A phenylalanine on a helix of Kbp, a potassium binding protein from Streptomyces, lies between two prolines in the site considered here. Acidic side chains, an arginine and a glutamine surround this nonpolar patch, and a helical minibinder of 79 residues is modelled against it. All structures and binding outcomes below are computational estimates, and none has been measured.

The target sequence is: MSLHSFDKEAGEKIPGLFLPSDAHEHLLKHIESVGLGRPDVFPGVQDDKITLKGKAGSQEEKEKLILASGNINGVATVDDQITVTGPAAQAARFVTVNADDNLPAIAESAYGDANKFRKVFEANRPMLGQPDKIYPGQVLRLTD

The starting binder is: MSANERIKARYIRALREVMERQGVPPSDRERYVREAERFLAENEREFGYPAPQAVIYAIAKQIPGVNARAFVAEVKALV

A model of the two together, with the target as the first chain:
Amino acid sequence: MSLHSFDKEAGEKIPGLFLPSDAHEHLLKHIESVGLGRPDVFPGVQDDKITLKGKAGSQEEKEKLILASGNINGVATVDDQITVTGPAAQAARFVTVNADDNLPAIAESAYGDANKFRKVFEANRPMLGQPDKIYPGQVLRLTD
Amino acid sequence: MSANERIKARYIRALREVMERQGVPPSDRERYVREAERFLAENEREFGYPAPQAVIYAIAKQIPGVNARAFVAEVKALV
């Protein structure tokens, strides 16, 4: 069990997500819409918290599911209860995009090399469709 | 004119304007613009998008005395 913090004022707006009867299907549809397919998870939504239970085939898949769920307007916390069924892997670092950030600036800060913005972009695909589309308050994953 | 061509043109115009405001000499401005156009084309081949903010950041890193993060923000404000 791990709690991940997000900026509830940032993120994609999903109509109906916080209505009790439809929450899990709205979240699963959103996860599919950002390119992560249909995962073996059971999302729950209460107030500003999303709980993810179930299975992921890799640490990377788990982390991307957490980010897709947390980068939603109105979500402040993701409670990660996902079991990874594949080989153990080192967890990536999560960072929050600041005002006036861009992927080269984030890469320069994280890796000492702005040209590694491609590494940051790949670590957040497919949720990021292109390198310029990030926003303040968005949480991204950084791999080693 | 495609969307990619429109966004490239807007960012190149904005790049020229910000370089002028920052006091970049005219001959250096033209050199930076040619380099920016090359980077935009390379990004478009790689990503299907020009990724102009990444290009502007790379250019700004080459300009003496310029804060690259702030430079990108100033260019974006003109687009």
């Amino acid at each position: 069990m791990s709690l991940h913090s997000f900026d509830k004022e940032a993120g994609e707006k999903i109509p109906g997500l916080f209505l009790p009867s439809d929450a899990h299907e709205h979240l699963l549809k959103h996860i599919e819409s950002v390119g992560l397919g249909r995962p073996d998870v059971f999302p729950g939504v209460q107030d500003d918290k999303i709980t993810l239970k179930g299975k992921a085939g890799s640490q990377e898949e788990k982390e991307k599911l957490i980010l897709a769920s947390g980068n939603i307007n109105g979500v402040a916390t993701v409670d990660d209860q996902i079991t990874v069924t594949g080989p153990a892997a080192q967890a990536a670092r999560f960072v929050t995009v600041n005002a006036d950030d861009n992927l080269p600036a984030i890469a320069e800060s994280a890796y000492g090399d702005a040209n590694k913005f491609r590494k940051v972009f790949e670590a957040n695909r497919p949720m990021l469709g292109q390198p310029d589309k990030i926003y303040p308050g968005q949480v991204l994953r950084l791999t080693d | 004119m495609s969307a990619n061509e429109r966004i490239k043109a807007r960012y190149i115009r904005a790049l020229r304007e910000v370089m002028e405001r920052q006091g970049v000499p005219p001959s250096d401005r033209e050199r930076y613009v040619r380099e920016a156009e090359r980077f935009l084309a390379e990004n478009e081949r790689e990503f299907g998008y020009p990724a102009p903010q990444a290009v502007i950041y790379a250019i700004a890193k080459q300009i003496p005395g310029v804060n690259a993060r702030a430079f990108v923000a100033e260019v974006k404000a003109l687009v």

Residues numbered 100 and above belong to the target, and lower numbers to the binder. Initially, F47 on the binder's second helix rests against F117, F121 and P131, while N43 and E46 engage R118. In the following loop, Y49 meets Q130 and A51 meets P131. On the third helix, Q53 contacts D132, A54 faces P104 and F117, Y57 lies across N102, P104, A105 and A114, and both Y57 and K61 reach E108. R69 and A73 on the fourth helix meet D100, with R69 also pairing with D101. Each step modifies the best design so far, called the parent, and is compared with it.

The first step combines A51L, Y57R, K61R and A73T, and predicted binding is reduced. R57 keeps N102 and P104 but gives up the tyrosine's hydrogen bond to E108 and its contacts with A105 and A114. R61 spreads into that area, yet L51 and T73 lose touch with the target and the binder shifts, so the cost cannot be assigned to one replacement.

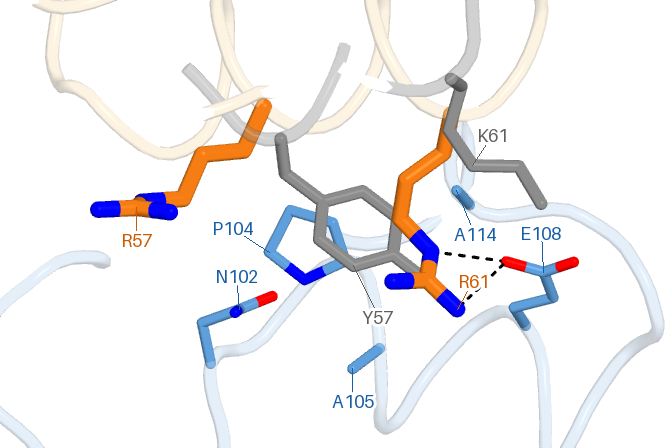
Y57R and K61R beside N102, P104, A105, E108 and A114, with old side chains in gray, new ones in orange and target residues in blue. In every panel, a dashed line is a polar contact in that particular model; the description keeps to bonds found in a majority of the models.

With P52A and Q53V at the start of the third helix, computed binding goes down. A52 gains a backbone hydrogen bond to D132 and V53 reaches N102, but F47 leaves F117, F121 and P131. Losing that nonpolar contact plausibly outweighs the gains.

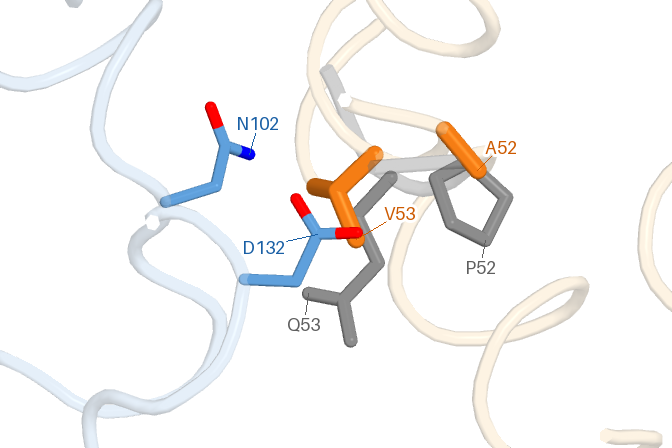
Q53V and P52A with target residues N102 and D132.

N4E, R10K, E37R and Y49R together leave predicted binding essentially unchanged, and the parent is retained. The first three make no lasting target contact in either form. R49 lies against Q130 as the tyrosine did, suggesting that no ring is needed there, and the hydrogen bond from N43 to R118 disappears without evident cost.

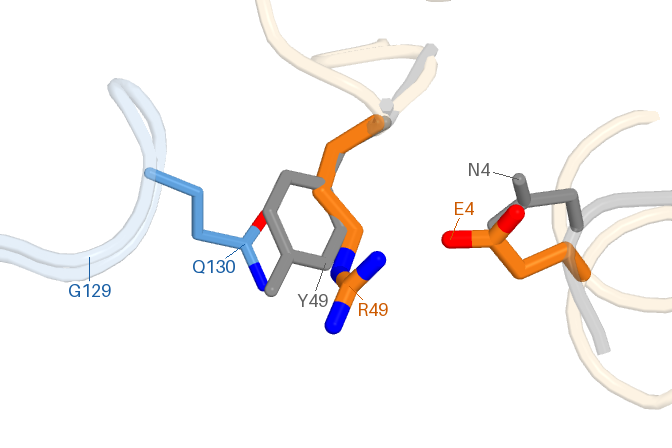
Y49R and N4E, with G129 and Q130 of the target.

The set F47L, Y49Q, Q53K and K61I is computed to be strongly unfavorable. The binder can no longer be placed reliably, so only the old contacts offer clues: leucine lacks the flat face that met F117 and F121, and isoleucine cannot form a salt bridge with E108.

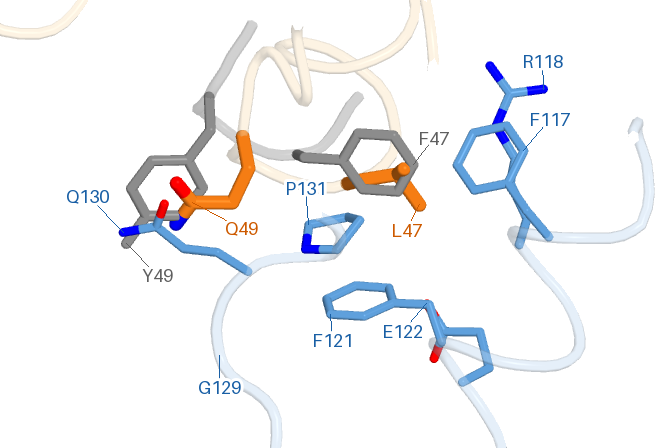
F47L and Y49Q near F117, R118, F121, Q130 and P131.

Y57I with K61H is expected to give a much weaker binder. Its position on the target is uncertain. Both original residues bonded to E108, whereas isoleucine has no hydroxyl and histidine is shorter than lysine and mostly uncharged, so this acid is probably left without a partner.

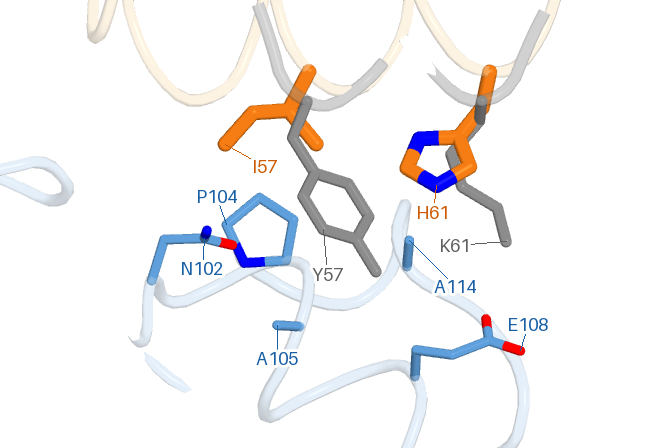
Y57I and K61H beside N102, P104, A105, E108 and A114.

When E30R, Y49D, Q53V and A54M are introduced, predicted binding is improved, and this variant becomes the parent. M54 keeps the contacts with P104 and F117, extends to P131 and adds a backbone hydrogen bond to D132. Fuller coverage of the nonpolar patch is a likely explanation, though no variant isolates it. D49 and V53 preserve their predecessors' contacts, and R30 stays clear of the target. A51 moves from P131 to D132, while Y57 loses A114 and N43 loses R118.

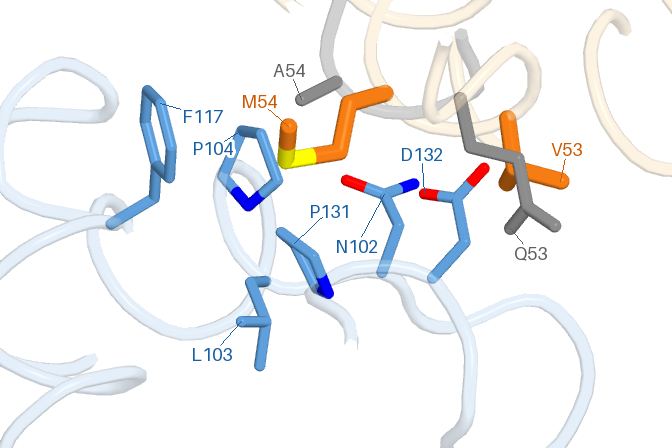
A54M and Q53V with N102, P104, F117, P131 and D132.

After D49Q, V53K, M54N and K61H, computed binding goes down sharply. No dependable arrangement emerges. Asparagine would bring a polar amide to the patch around F117, and histidine would weaken the pairing with E108, either of which could be costly.

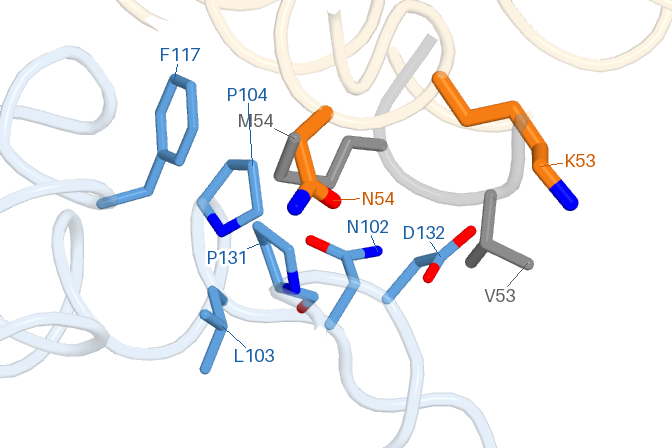
M54N and V53K with N102, P104, F117, P131 and D132.

The next step pairs F47V with A73R, and predicted binding is greatly reduced. R73 forms a salt bridge with D100, but V47 touches only R118, abandoning F117, F121 and P131. An added charge pair at the edge apparently cannot compensate for the missing ring.

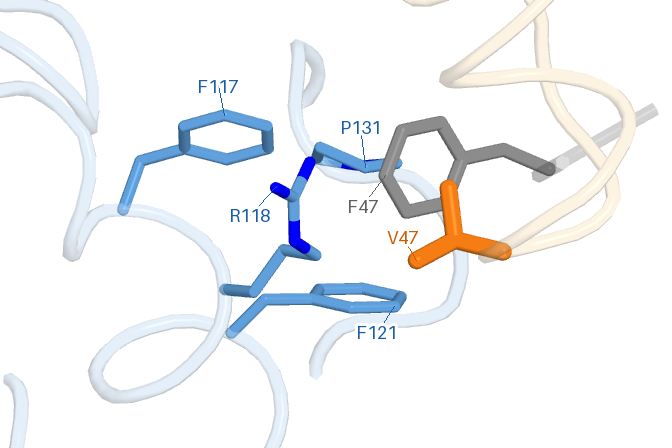
F47V beside F117, R118, F121 and P131.

D49S, A51G, Y57R and V72I are jointly computed to be highly unfavorable. The complex is too uncertain for new contacts to be read. Arginine at position 57 already covered less of the target in the first step, and glycine may additionally loosen the binder's loop next to D132.

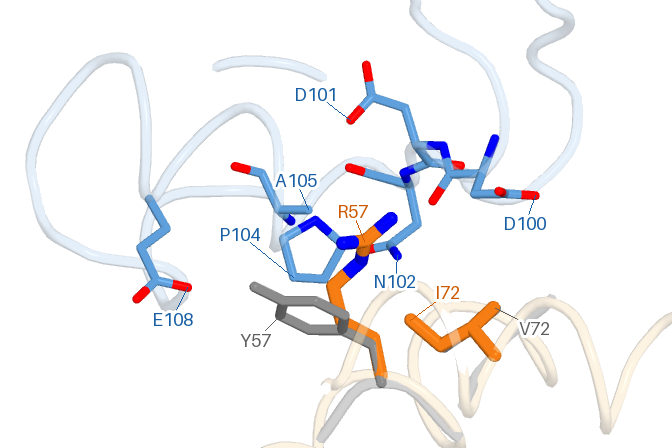
Y57R and V72I, laid onto the parent's pose, with D100, D101, N102, P104, A105 and E108.

A variant carrying A51Q, V53E, Y57H and A73F is expected to be a far weaker binder. It finds no settled position. E53 would place a negative charge beside D132, and H57 may be too short to reach E108 as the tyrosine does.

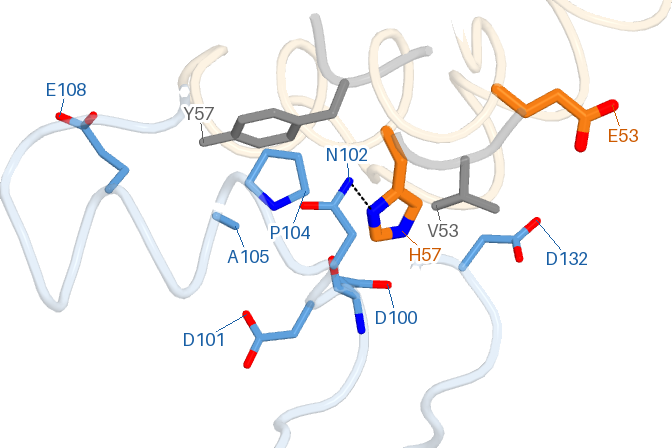
Y57H and V53E near D100, N102, P104, A105, E108 and D132.

For F47H, D49E, Y57W and R69Y, computed binding drops steeply. The docking is again unreliable. Positions 47 and 57 remain aromatic, but histidine is more polar than phenylalanine, and tryptophan is bulkier than tyrosine and lacks its hydroxyl. Y69 also removes the charge that paired with D101.

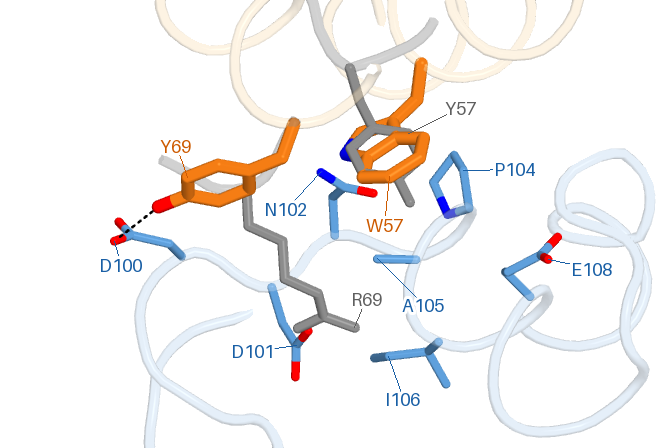
Y57W and R69Y near D100, D101, P104, A105 and E108.

Leucine is then placed at four positions, as F47L, D49L, M54L and V72L, and predicted binding is much reduced. No credible complex results, which suggests that hydrophobicity alone is insufficient. The loss of the F47 ring is a suspect, so this step says little about L54 itself.

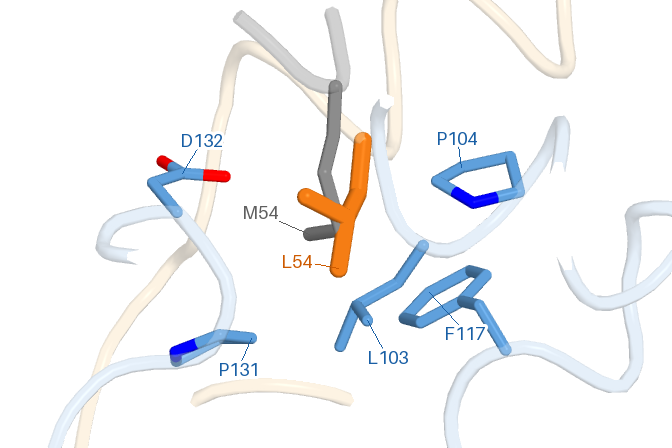
M54L with L103, P104, F117, P131 and D132.

A51L with P52F is computed to be very unfavorable. The binder's placement becomes doubtful. The small original residues sit beside D132, with P52 only grazing it, so larger ones may crowd the target or disturb the turn into the third helix.

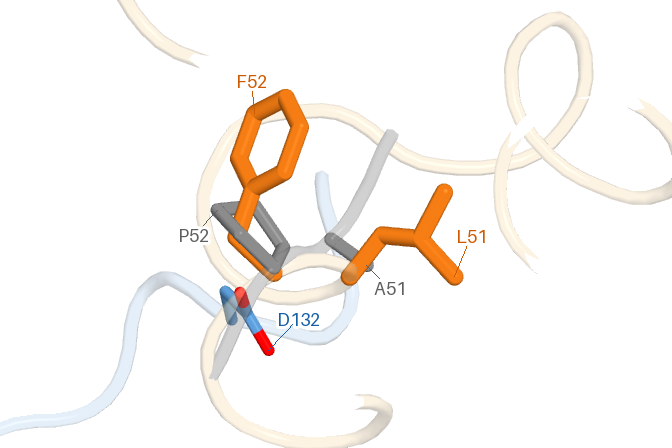
A51L and P52F, laid onto the parent's pose, beside D132.

With K61R and A73V, computed binding goes up, and both are carried forward. R61 keeps the salt bridge with E108 and adds contact with A114, as its longer side chain allows. V73 meets D100 as alanine did, with slightly more surface to offer. Either may contribute. K61R also appeared in the first step, where its companions may have masked a benefit.

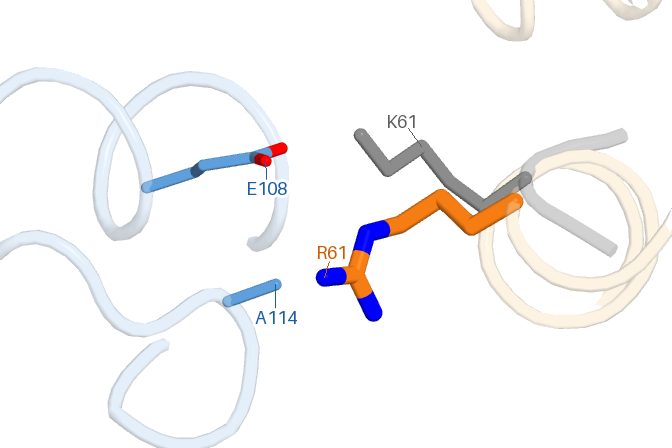
K61R with target residues E108 and A114.

Combining E46Y, F47L, A51G and V53L is expected to yield a much weaker binder. No trustworthy model of the complex is obtained. The salt bridge from E46 to R118 and the neighboring F47 ring are removed together, probably undoing the second helix's hold on the target.

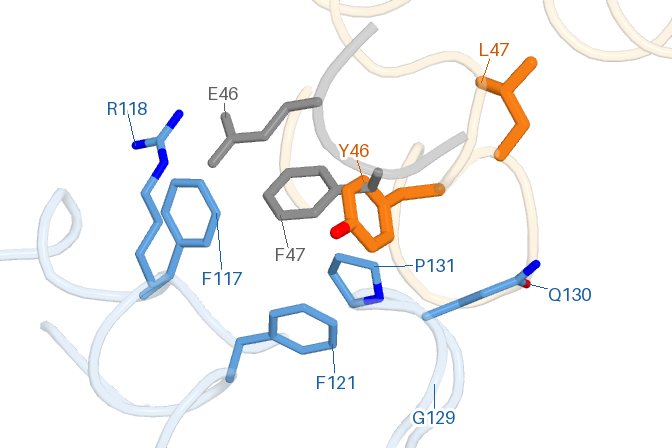
E46Y and F47L, laid onto the parent's pose, near F117, R118, F121 and P131.

Following D49F, A51F, V53N and M54F, predicted binding is heavily reduced. F51 touches P131 and D132, and F54 spreads over L103, P104, F117, P131 and D132. However, F49 and N53 disengage, Y57 loses N102 and its hydrogen bond to E108, and R61 loses A114. The added bulk may lever the third helix out of its fit.

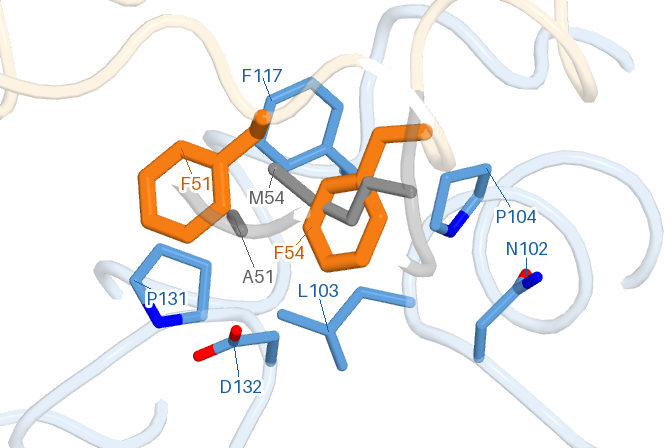
M54F and A51F with L103, P104, F117, P131 and D132.

The set N43H, M54V, V66I and E74K is computed to be favorable, and it defines the new parent. V54 gives up P131 but retains P104, F117 and the backbone hydrogen bond to D132. A51 returns from D132 to P131 and V53 gains N102, although D49 now approaches the like-charged D132. H43 only brushes F117 and R118, and I66 and K74 make no sustained contact. A compact valine may let the helix sit closer, but the contacts do not establish the cause.

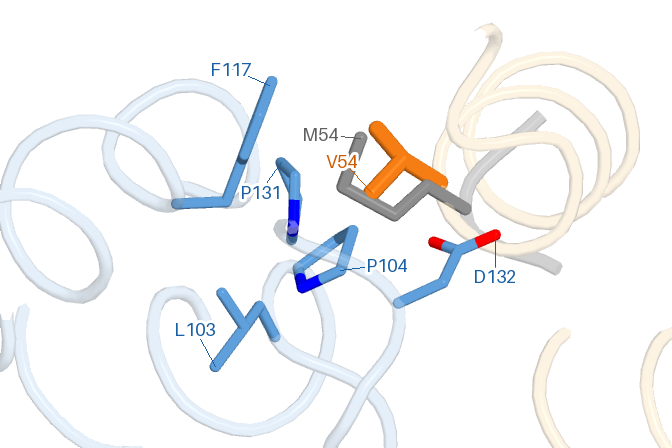
M54V with L103, P104, F117, P131 and D132.

When D49E and V73N are made, computed binding goes down substantially. Locally the changes look attractive: E49 trades proximity to D132 for a salt bridge with K133, N73 hydrogen bonds to D100, and the backbone of P50 bonds to Q130. Yet F47 loses F117 and A51 loses P131, suggesting that the new polar contacts come at the expense of the nonpolar center.

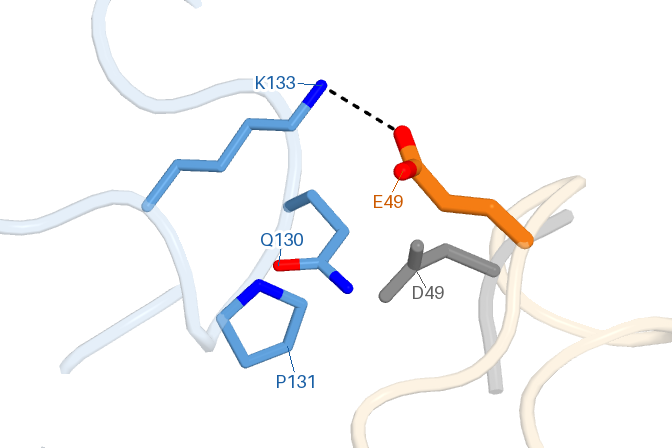
D49E with target residues Q130, P131 and K133.

The best design is therefore the parent formed with N43H, M54V, V66I and E74K, which also inherits E30R, Y49D, Q53V, K61R and A73V. Its interface is modelled with confidence, and it is expected to be a far stronger binder than the start.

Its sequence is: MSANERIKARYIRALREVMERQGVPPSDRRRYVREAERFLAEHEREFGDPAPVVVIYAIARQIPGINARAFVVKVKALV

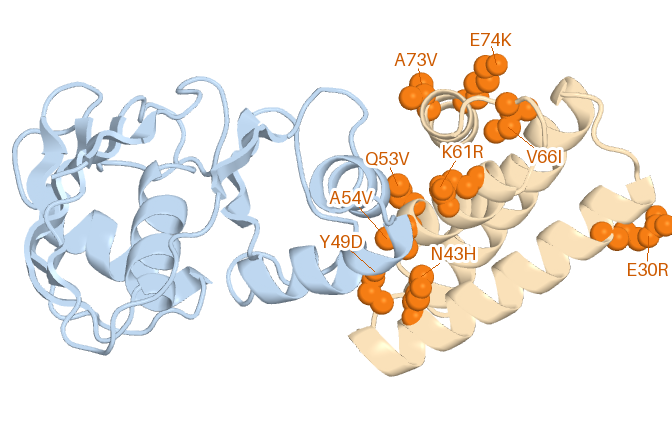
The final complex, with the target in pale blue, the binder in pale orange and side chains that differ from the start as orange spheres.

The predictions favor a binder that keeps phenylalanine at position 47 against F117, F121 and P131, and tyrosine at 57 across P104 and A105 with its hydroxyl toward E108. Every variant replacing either fares worse, although always alongside other replacements. Between them, position 54 suits a moderate nonpolar side chain such as valine or methionine, while alanine at 51, proline at 52 and valine at 53 accompany a close backbone approach to D132. Around this center, the favored charges complement the target: glutamate at 46 for R118, arginine at 61 for E108 and arginine at 69 for D101. Valine fits at 73 beside D100, and position 49 accepts tyrosine, arginine or aspartate. The predictions argue against crowding positions 51 to 54, removing the partners of E108, and adding peripheral polar bonds at the cost of the contact between F47 and F117.